# Fitting a minibinder to a helix and strand of HypA

A histidine near the end of a helix marks this site on the hydrogenase maturation factor HypA from Spirochaetota. Beside the helix runs a strand with backbone available for pairing. The starting design, a 64-residue minibinder, lays its second strand along that edge and rests its sheet against the helix. All structures and shifts in binding described here come from computation, not from experiment.

Target sequence: MHEFSIITELFKIMEETAHAHNLVKVESVIIHAGALRQIHKAALLAAWQEITQSTIAENSTLELTVLPARIRCLNCRKESGVEDICFVCGFCSSGEVEVIQGNELILHTIRGENSHGD

Starting binder: QKKKKFDALLVRVRKKKNRYEINILKRKKIYFKSSSSSSYVIPIPIGKKSENESFYLIIFFKNQ

Predicted complex (target, then binder):
Amino acid sequence: MHEFSIITELFKIMEETAHAHNLVKVESVIIHAGALRQIHKAALLAAWQEITQSTIAENSTLELTVLPARIRCLNCRKESGVEDICFVCGFCSSGEVEVIQGNELILHTIRGENSHGD
Amino acid sequence: QKKKKFDALLVRVRKKKNRYEINILKRKKIYFKSSSSSSYVIPIPIGKKSENESFYLIIFFKNQ
């Protein structure tokens, strides 16, 4: 359900953007998603296949790029990764951190064709 | 007089023959005074880097 809601929003933006540029076929779409969103790839792909039936994106490939979670320490100002949802600085163990990467949901790229090319 | 929000996308369009790659570079919300107009998608050309690389601002007018 979470993945279907995500796909519905992304499909709408993709379709409107593709029509704005007179695409008659969408071949692939690249999505960037932060690791902290915990997206199930198989569910996402199934939802994409379902929603694209009988549209210009039918049979298109959805590519998912997962962006790692990263934090910035407010105590020592260093950046480190987040493991096992443990939000502490990797250098000084402070819990005073800000998340700088890991919550993204981005329609990154649409690849397709219009009617002009042979 | 309720303000309506709209999505605006900064996109880069690269083309080779009939194949297009559209990269969404930035997304922001834009607010206007109340409008009851139909849904539109308005691509506004804002630049060209070459014959095969153009930039657009796309404004989505949401409607029911």

Each candidate makes one or more swaps in the parent sequence, meaning the best design so far, and is compared with it.

## The paired strand and its surroundings

Candidate 1 carries N18R, in the loop leading into the binder's second strand. The asparagine shares a backbone hydrogen bond with target N114. Predicted affinity falls, and no reliable bound arrangement emerges. Arginine could make the same backbone bond, so the contacts leave this loss unexplained.

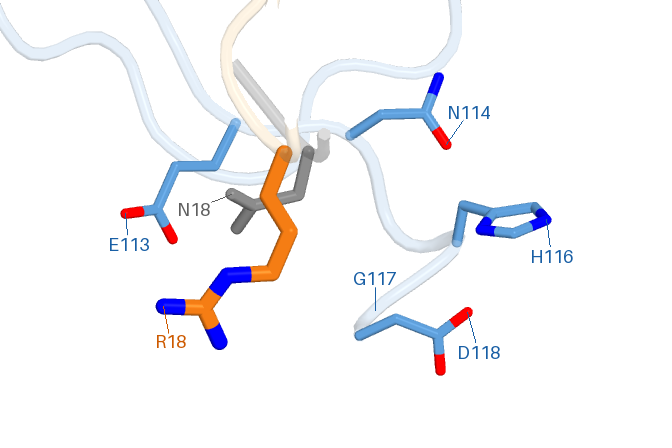
N18R near target E113, N114 and H116, with the old side chain in gray, the new one in orange and target residues in blue. Only one of the repeated predictions is pictured each time, with dashes for its possible hydrogen bonds; the discussion ignores those that don't recur across predictions.

Candidate 2 combines Y20F/I22V/I58L. On the second strand, Y20 lies against target L23 and N114, hydrogen-bonds to N114 and pairs with G112, while I22 meets T17 and H21 and pairs with I110. On the fourth strand, I58 grazes target T17 and H21. This is expected to be a weaker binder, and its placement is uncertain. Losing a hydroxyl and reshaping two nonpolar side chains may loosen the fit, though no single swap can be blamed.

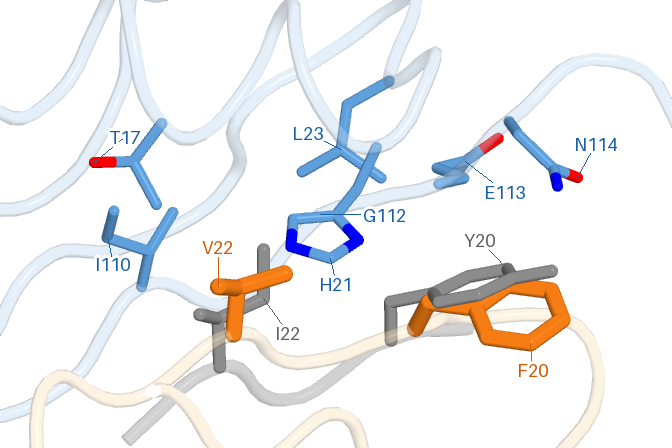
Y20F and I22V among target T17, H21, L23 and N114.

Candidate 3 is N18R/N23T. Binder N18 has its backbone bond to target N114, and N23, on the second strand, hydrogen-bonds to target T109. Predicted affinity rises, and both swaps enter the parent sequence. R18 keeps the backbone bond and rests against target H116. T23 only brushes target H108 and T109, and binder R27 loses its salt bridge to target E9. The threonine is all that separates this from candidate 1. Its preference for strands may steady the pairing, although its effect without R18 is unknown.

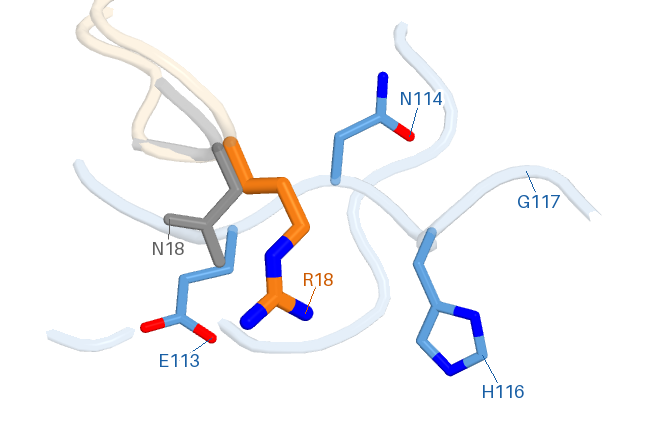
N18R beside target E113, N114, H116 and G117.

Candidate 4 introduces L9P/P43A. On the first strand, L9 lightly contacts target I13 and T17, and on the third, P43 sits against target A20. The result is expected to be a much weaker binder, with no dependable model of the complex. Proline lacks the amide hydrogen used in sheet pairing, so P9 may disrupt the fold. The altered contact with A20 could also contribute.

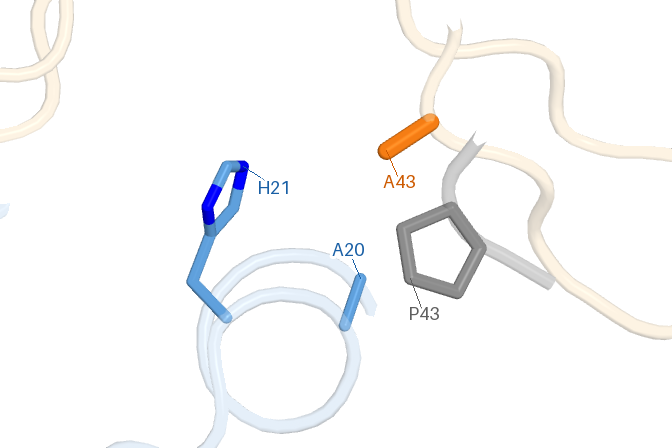
P43A next to target A20 and H21.

Candidate 5 brings Y20R/I30V/K62R. Y20 lies against target L23 and N114 and hydrogen-bonds to the latter, whereas I30 in the second strand and K62 in the terminal loop have no lasting target contact. Predicted affinity rises sharply, and all three swaps are carried forward. R20 gives up the bond to N114 but preserves the packing and the backbone pairing with G112. R62 forms a salt bridge with target E16, despite lying near the like-charged K12. That bridge is a plausible source of the gain, but the three effects cannot be separated here.

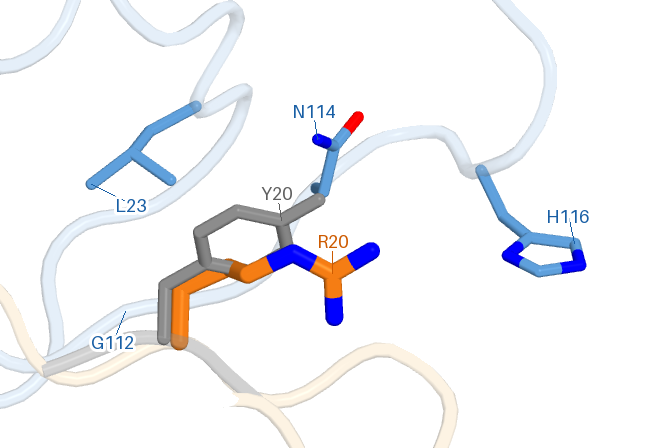
Y20R with target L23, G112, N114 and H116.

## The outer strands and the entry loop

Candidate 6 makes the swap G47K, at a third-strand position with no persistent target contact. It is expected to be a weaker binder. The lysine finds no partner either, although binder V13 now settles against target H21. The interface offers no clear explanation, and glycine may simply suit the local backbone better.

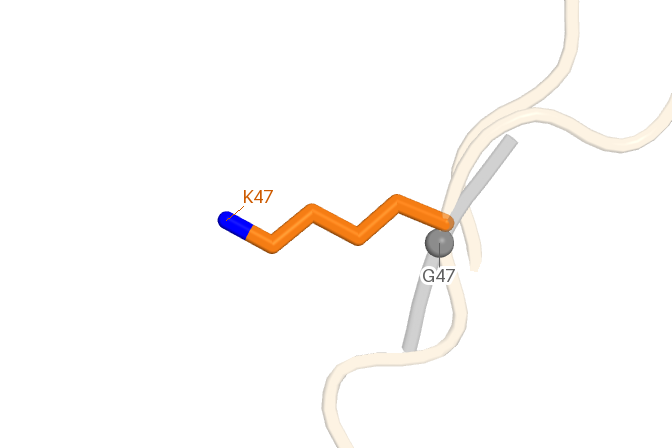
G47K on the binder, with no target residue close enough to draw.

Candidate 7 pairs V13Q/F60Y. V13, on the first strand, skims target H21, and F60, on the fourth, leans on target E16. Predicted affinity falls steeply, and the binder cannot be placed with confidence. Both swaps add polar groups to the face that covers the helix, where they may lose water without gaining hydrogen-bond partners.

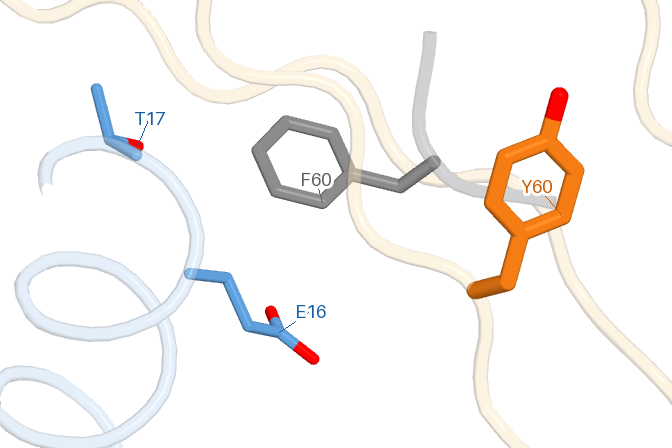
F60Y alongside target E16 and T17.

Candidate 8 returns to the loop with R18W. In the current parent sequence, R18 has a salt bridge to target E113 as well as its backbone bond to N114. Predicted affinity is about unchanged, so arginine stays. The tryptophan retains the backbone bond, lies against target E113 and H116, and hydrogen-bonds to H116. These contacts may roughly repay the lost salt bridge.

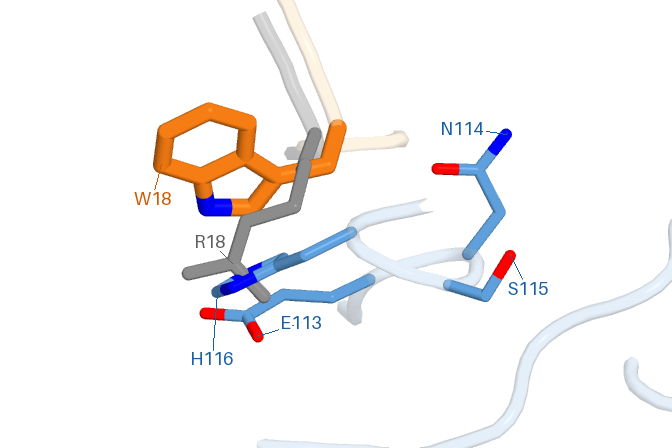
R18W near target E113, N114, S115 and H116.

## The strand edge and the charged contacts

Candidate 9 carries I24H. This second-strand isoleucine nestles against target L107 and H108 and shares a backbone hydrogen bond with H108. A far weaker binder is expected, and no trustworthy complex is obtained. Since the swap stands alone, the loss belongs to position 24. A flat, polar imidazole probably fits poorly where an aliphatic side chain meets the target leucine.

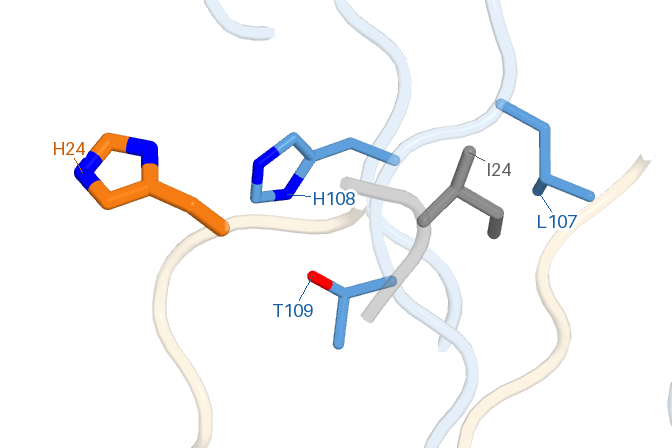
I24H beside target L107, H108 and T109.

Candidate 10 is E21R/I58V. Binder E21 lies across target T109 and R111 and forms a salt bridge with R111, while I58 makes glancing contact with T17 and H21. There is a large fall in predicted affinity, and the bound position becomes uncertain. The charge reversal is the likelier cause, because it would replace an attraction to R111 with repulsion, but this candidate alone cannot establish that.

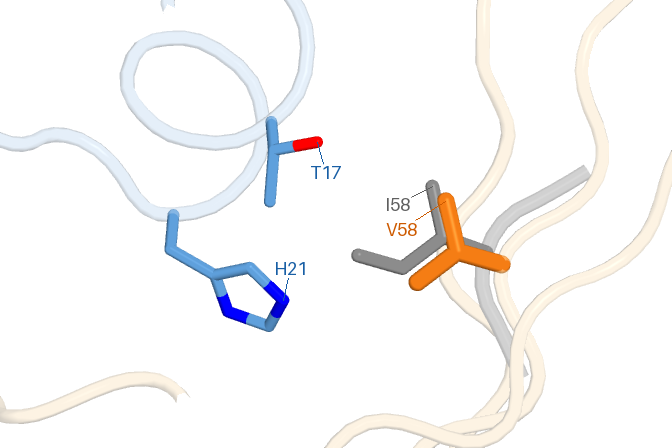
I58V near target T17 and H21.

Candidate 11 has the single swap R62E. The arginine bridges to target E16 and sits close to target K12. Predicted affinity falls. E62 makes a hydrogen bond to K12 involving backbone, and binder V13 and V41 gain contact with target H21 and A20 respectively, but the salt bridge is gone. Complementing E16 appears to matter more than avoiding the positive charge of K12, which supports a role for R62 in candidate 5.

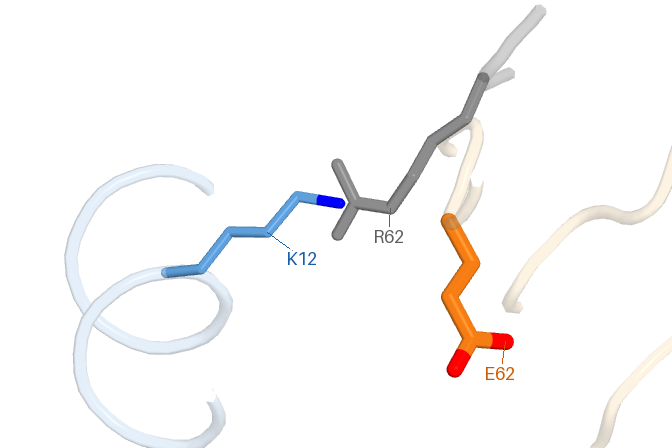
R62E next to target K12.

## The face toward the helix

Candidate 12 combines I22H/I58T/R62K. I22 fits among target T17, H21 and L23 while pairing with I110. I58 brushes T17 and H21, and R62 bridges to E16. This is expected to be a much weaker binder, and its contacts cannot be read reliably. Lysine conserves the charge at 62, so suspicion falls mainly on the two polar replacements, especially the closely packed position 22.

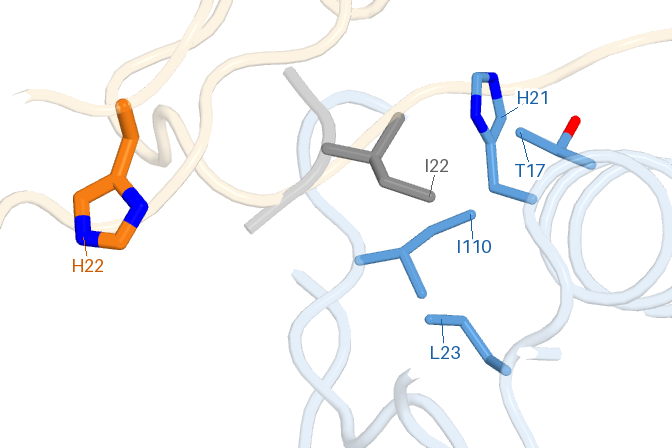
I22H among target T17, H21, L23 and I110.

Candidate 13 introduces L9Q/R20Q. L9 just reaches target I13 and T17, while R20 rests on L23 and N114 and pairs with G112. Predicted affinity falls. Both glutamines preserve those contacts, and Q20 even adds a hydrogen bond to the backbone of target H21, so the contacts do not account for the result. Lost positive charge at 20 or lost nonpolar bulk at 9 might be responsible.

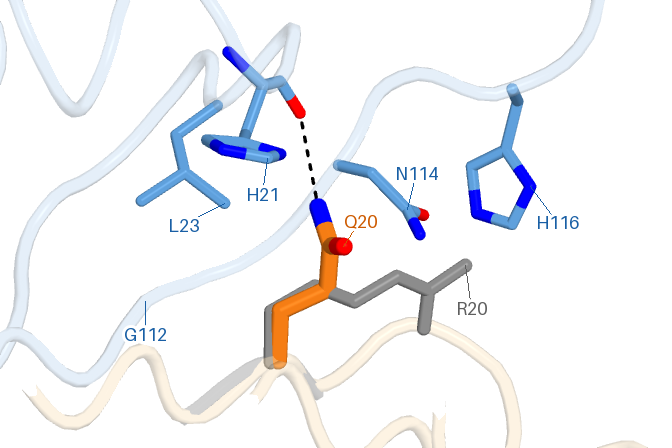
R20Q with target H21, L23, G112 and N114.

Candidate 14 makes I58V by itself, replacing the isoleucine that skims target T17 and H21. It is expected to be a stronger binder and becomes the parent sequence. V58 makes fuller contact with H21, although binder R18 loses its bridge to target E113. The shorter side chain may let the sheet seat more comfortably on the helix while remaining nonpolar and strand-friendly. This result also points to E21R as the damaging swap in candidate 10.

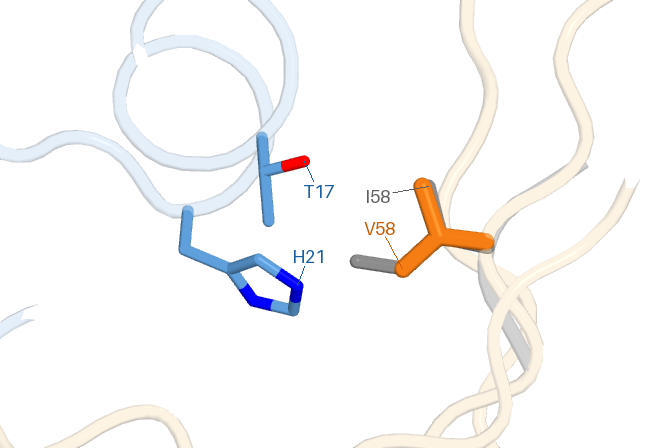
I58V facing target T17 and H21.

## Both faces of the sheet

Candidate 15 carries R19L/I24L/V41A. R19 forms a salt bridge with target E27, I24 contacts L107 and H108, and V41, on the third strand, meets E16. A weaker binder is expected. L19 lies against target E113 and the bridge disappears. L24 keeps the earlier contacts and adds I110, while A41 still reaches E16. The missing charge pair is the most visible loss, though replacing two beta-branched residues could also soften the sheet.

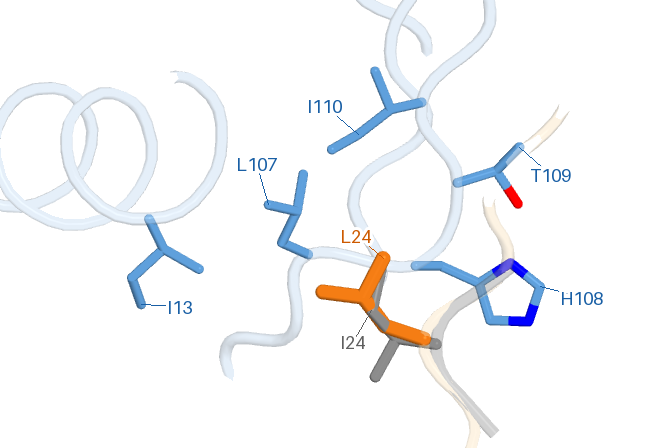
I24L among target I13, L107, H108 and I110.

Candidate 16 is E21Q/Y56N. E21 contacts target T109 and bridges to R111, while Y56, on the fourth strand, presses against target H21. Predicted affinity falls a long way, leaving no convincing bound structure. One swap neutralizes the partner of R111 and the other removes an aromatic ring from the histidine. Either or both could explain the loss.

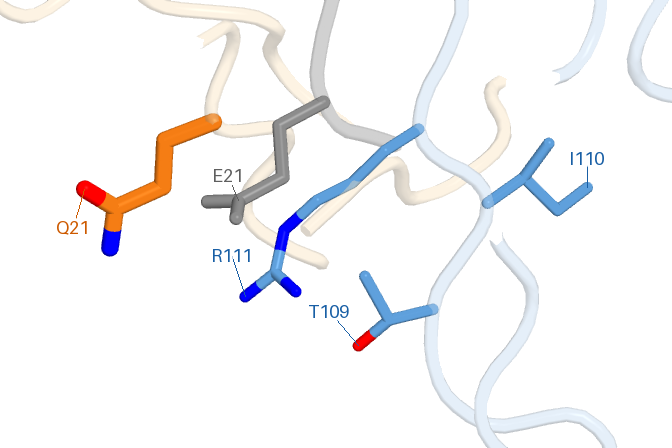
E21Q beside target T109, I110 and R111.

Candidate 17 combines R18N/R20F/G47D. R18 has its backbone bond to target N114, R20 lies on L23 and N114, and G47 has no regular partner. This is expected to be a weaker binder. Positions 18 and 20 keep their contacts, N18 adds a hydrogen bond to target E113, and D47 finds no partner. Elsewhere, binder R27 regains its bridge to target E9, V41 shifts from E16 to A20, I24 loses its packing against H108, and R62 is no longer close to K12. The swaps make the binder less positive, which may suit the nearby target glutamates less well, but no single cause stands out.

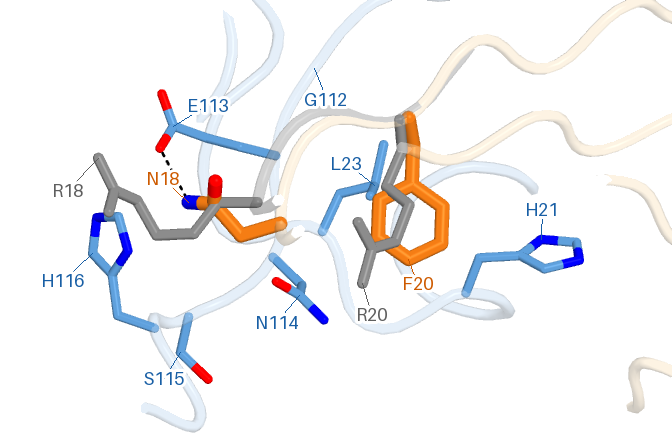
R20F and R18N near target L23, G112, E113 and N114.

Candidate 18 makes the swap L9I, where leucine lightly touches target I13 and T17. Predicted affinity holds roughly level, and the parent sequence keeps leucine. I9 grazes only T17. Such a marginal contact seems to accept either aliphatic shape.

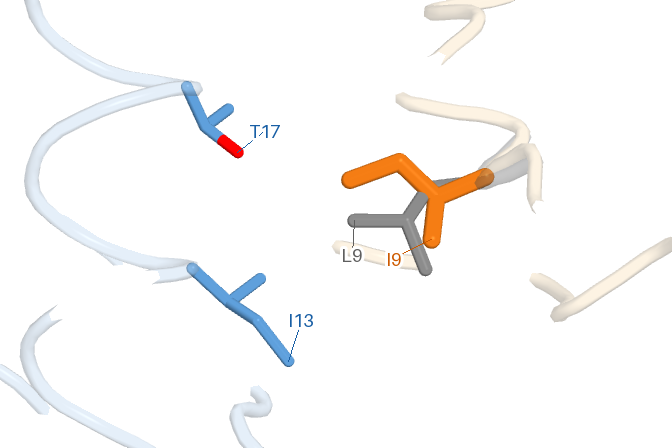
L9I next to target I13 and T17.

## The whole interface

The best design is candidate 14, which carries N18R/Y20R/N23T/I30V/I58V/K62R relative to the start. It is expected to be a much stronger binder than the starting design, and its interface is modelled with confidence.

Final binder: QKKKKFDALLVRVRKKKRRREITILKRKKVYFKSSSSSSYVIPIPIGKKSENESFYLVIFFRNQ

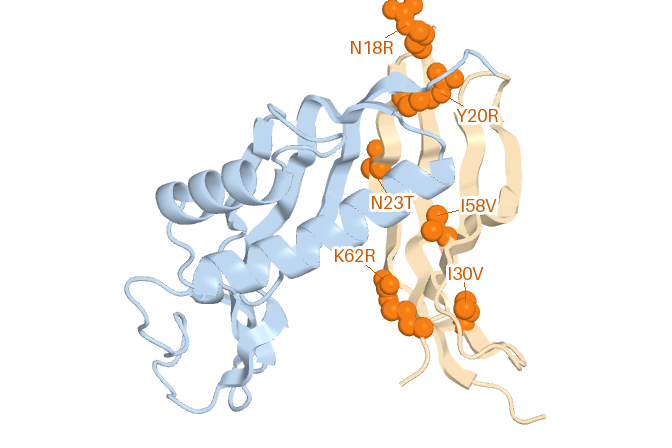
The final complex, with the target in pale blue, the binder in pale orange and side chains that differ from the start as orange spheres.

The predictions favor a binder that extends the target's sheet, with positions 18, 20, 22 and 24 making backbone bonds to target N114, G112, I110 and H108. Isoleucine suits 22 and 24, with the most direct evidence at 24. Around target H21, they favor a largely nonpolar surface of binder V13, I22, Y56 and V58, with valine preferred over isoleucine at 58. Binder V41, P43 and F60 extend that cover to target E16 and A20.

Around this core, the predictions favor complementary charges: glutamate at 21 for target R111, arginine at 62 for E16 and, less certainly, arginine at 19 for E27. Arginine at 20 and threonine at 23 accompany gains, though neither is tried as a lone swap. Position 18 accepts arginine or tryptophan, and position 9 leucine or isoleucine. The changes to avoid are charge reversal at 21 or 62, histidine at 24 and a charged replacement for G47. Combined swaps also argue against proline in the first strand and added polarity on the face that meets the helix.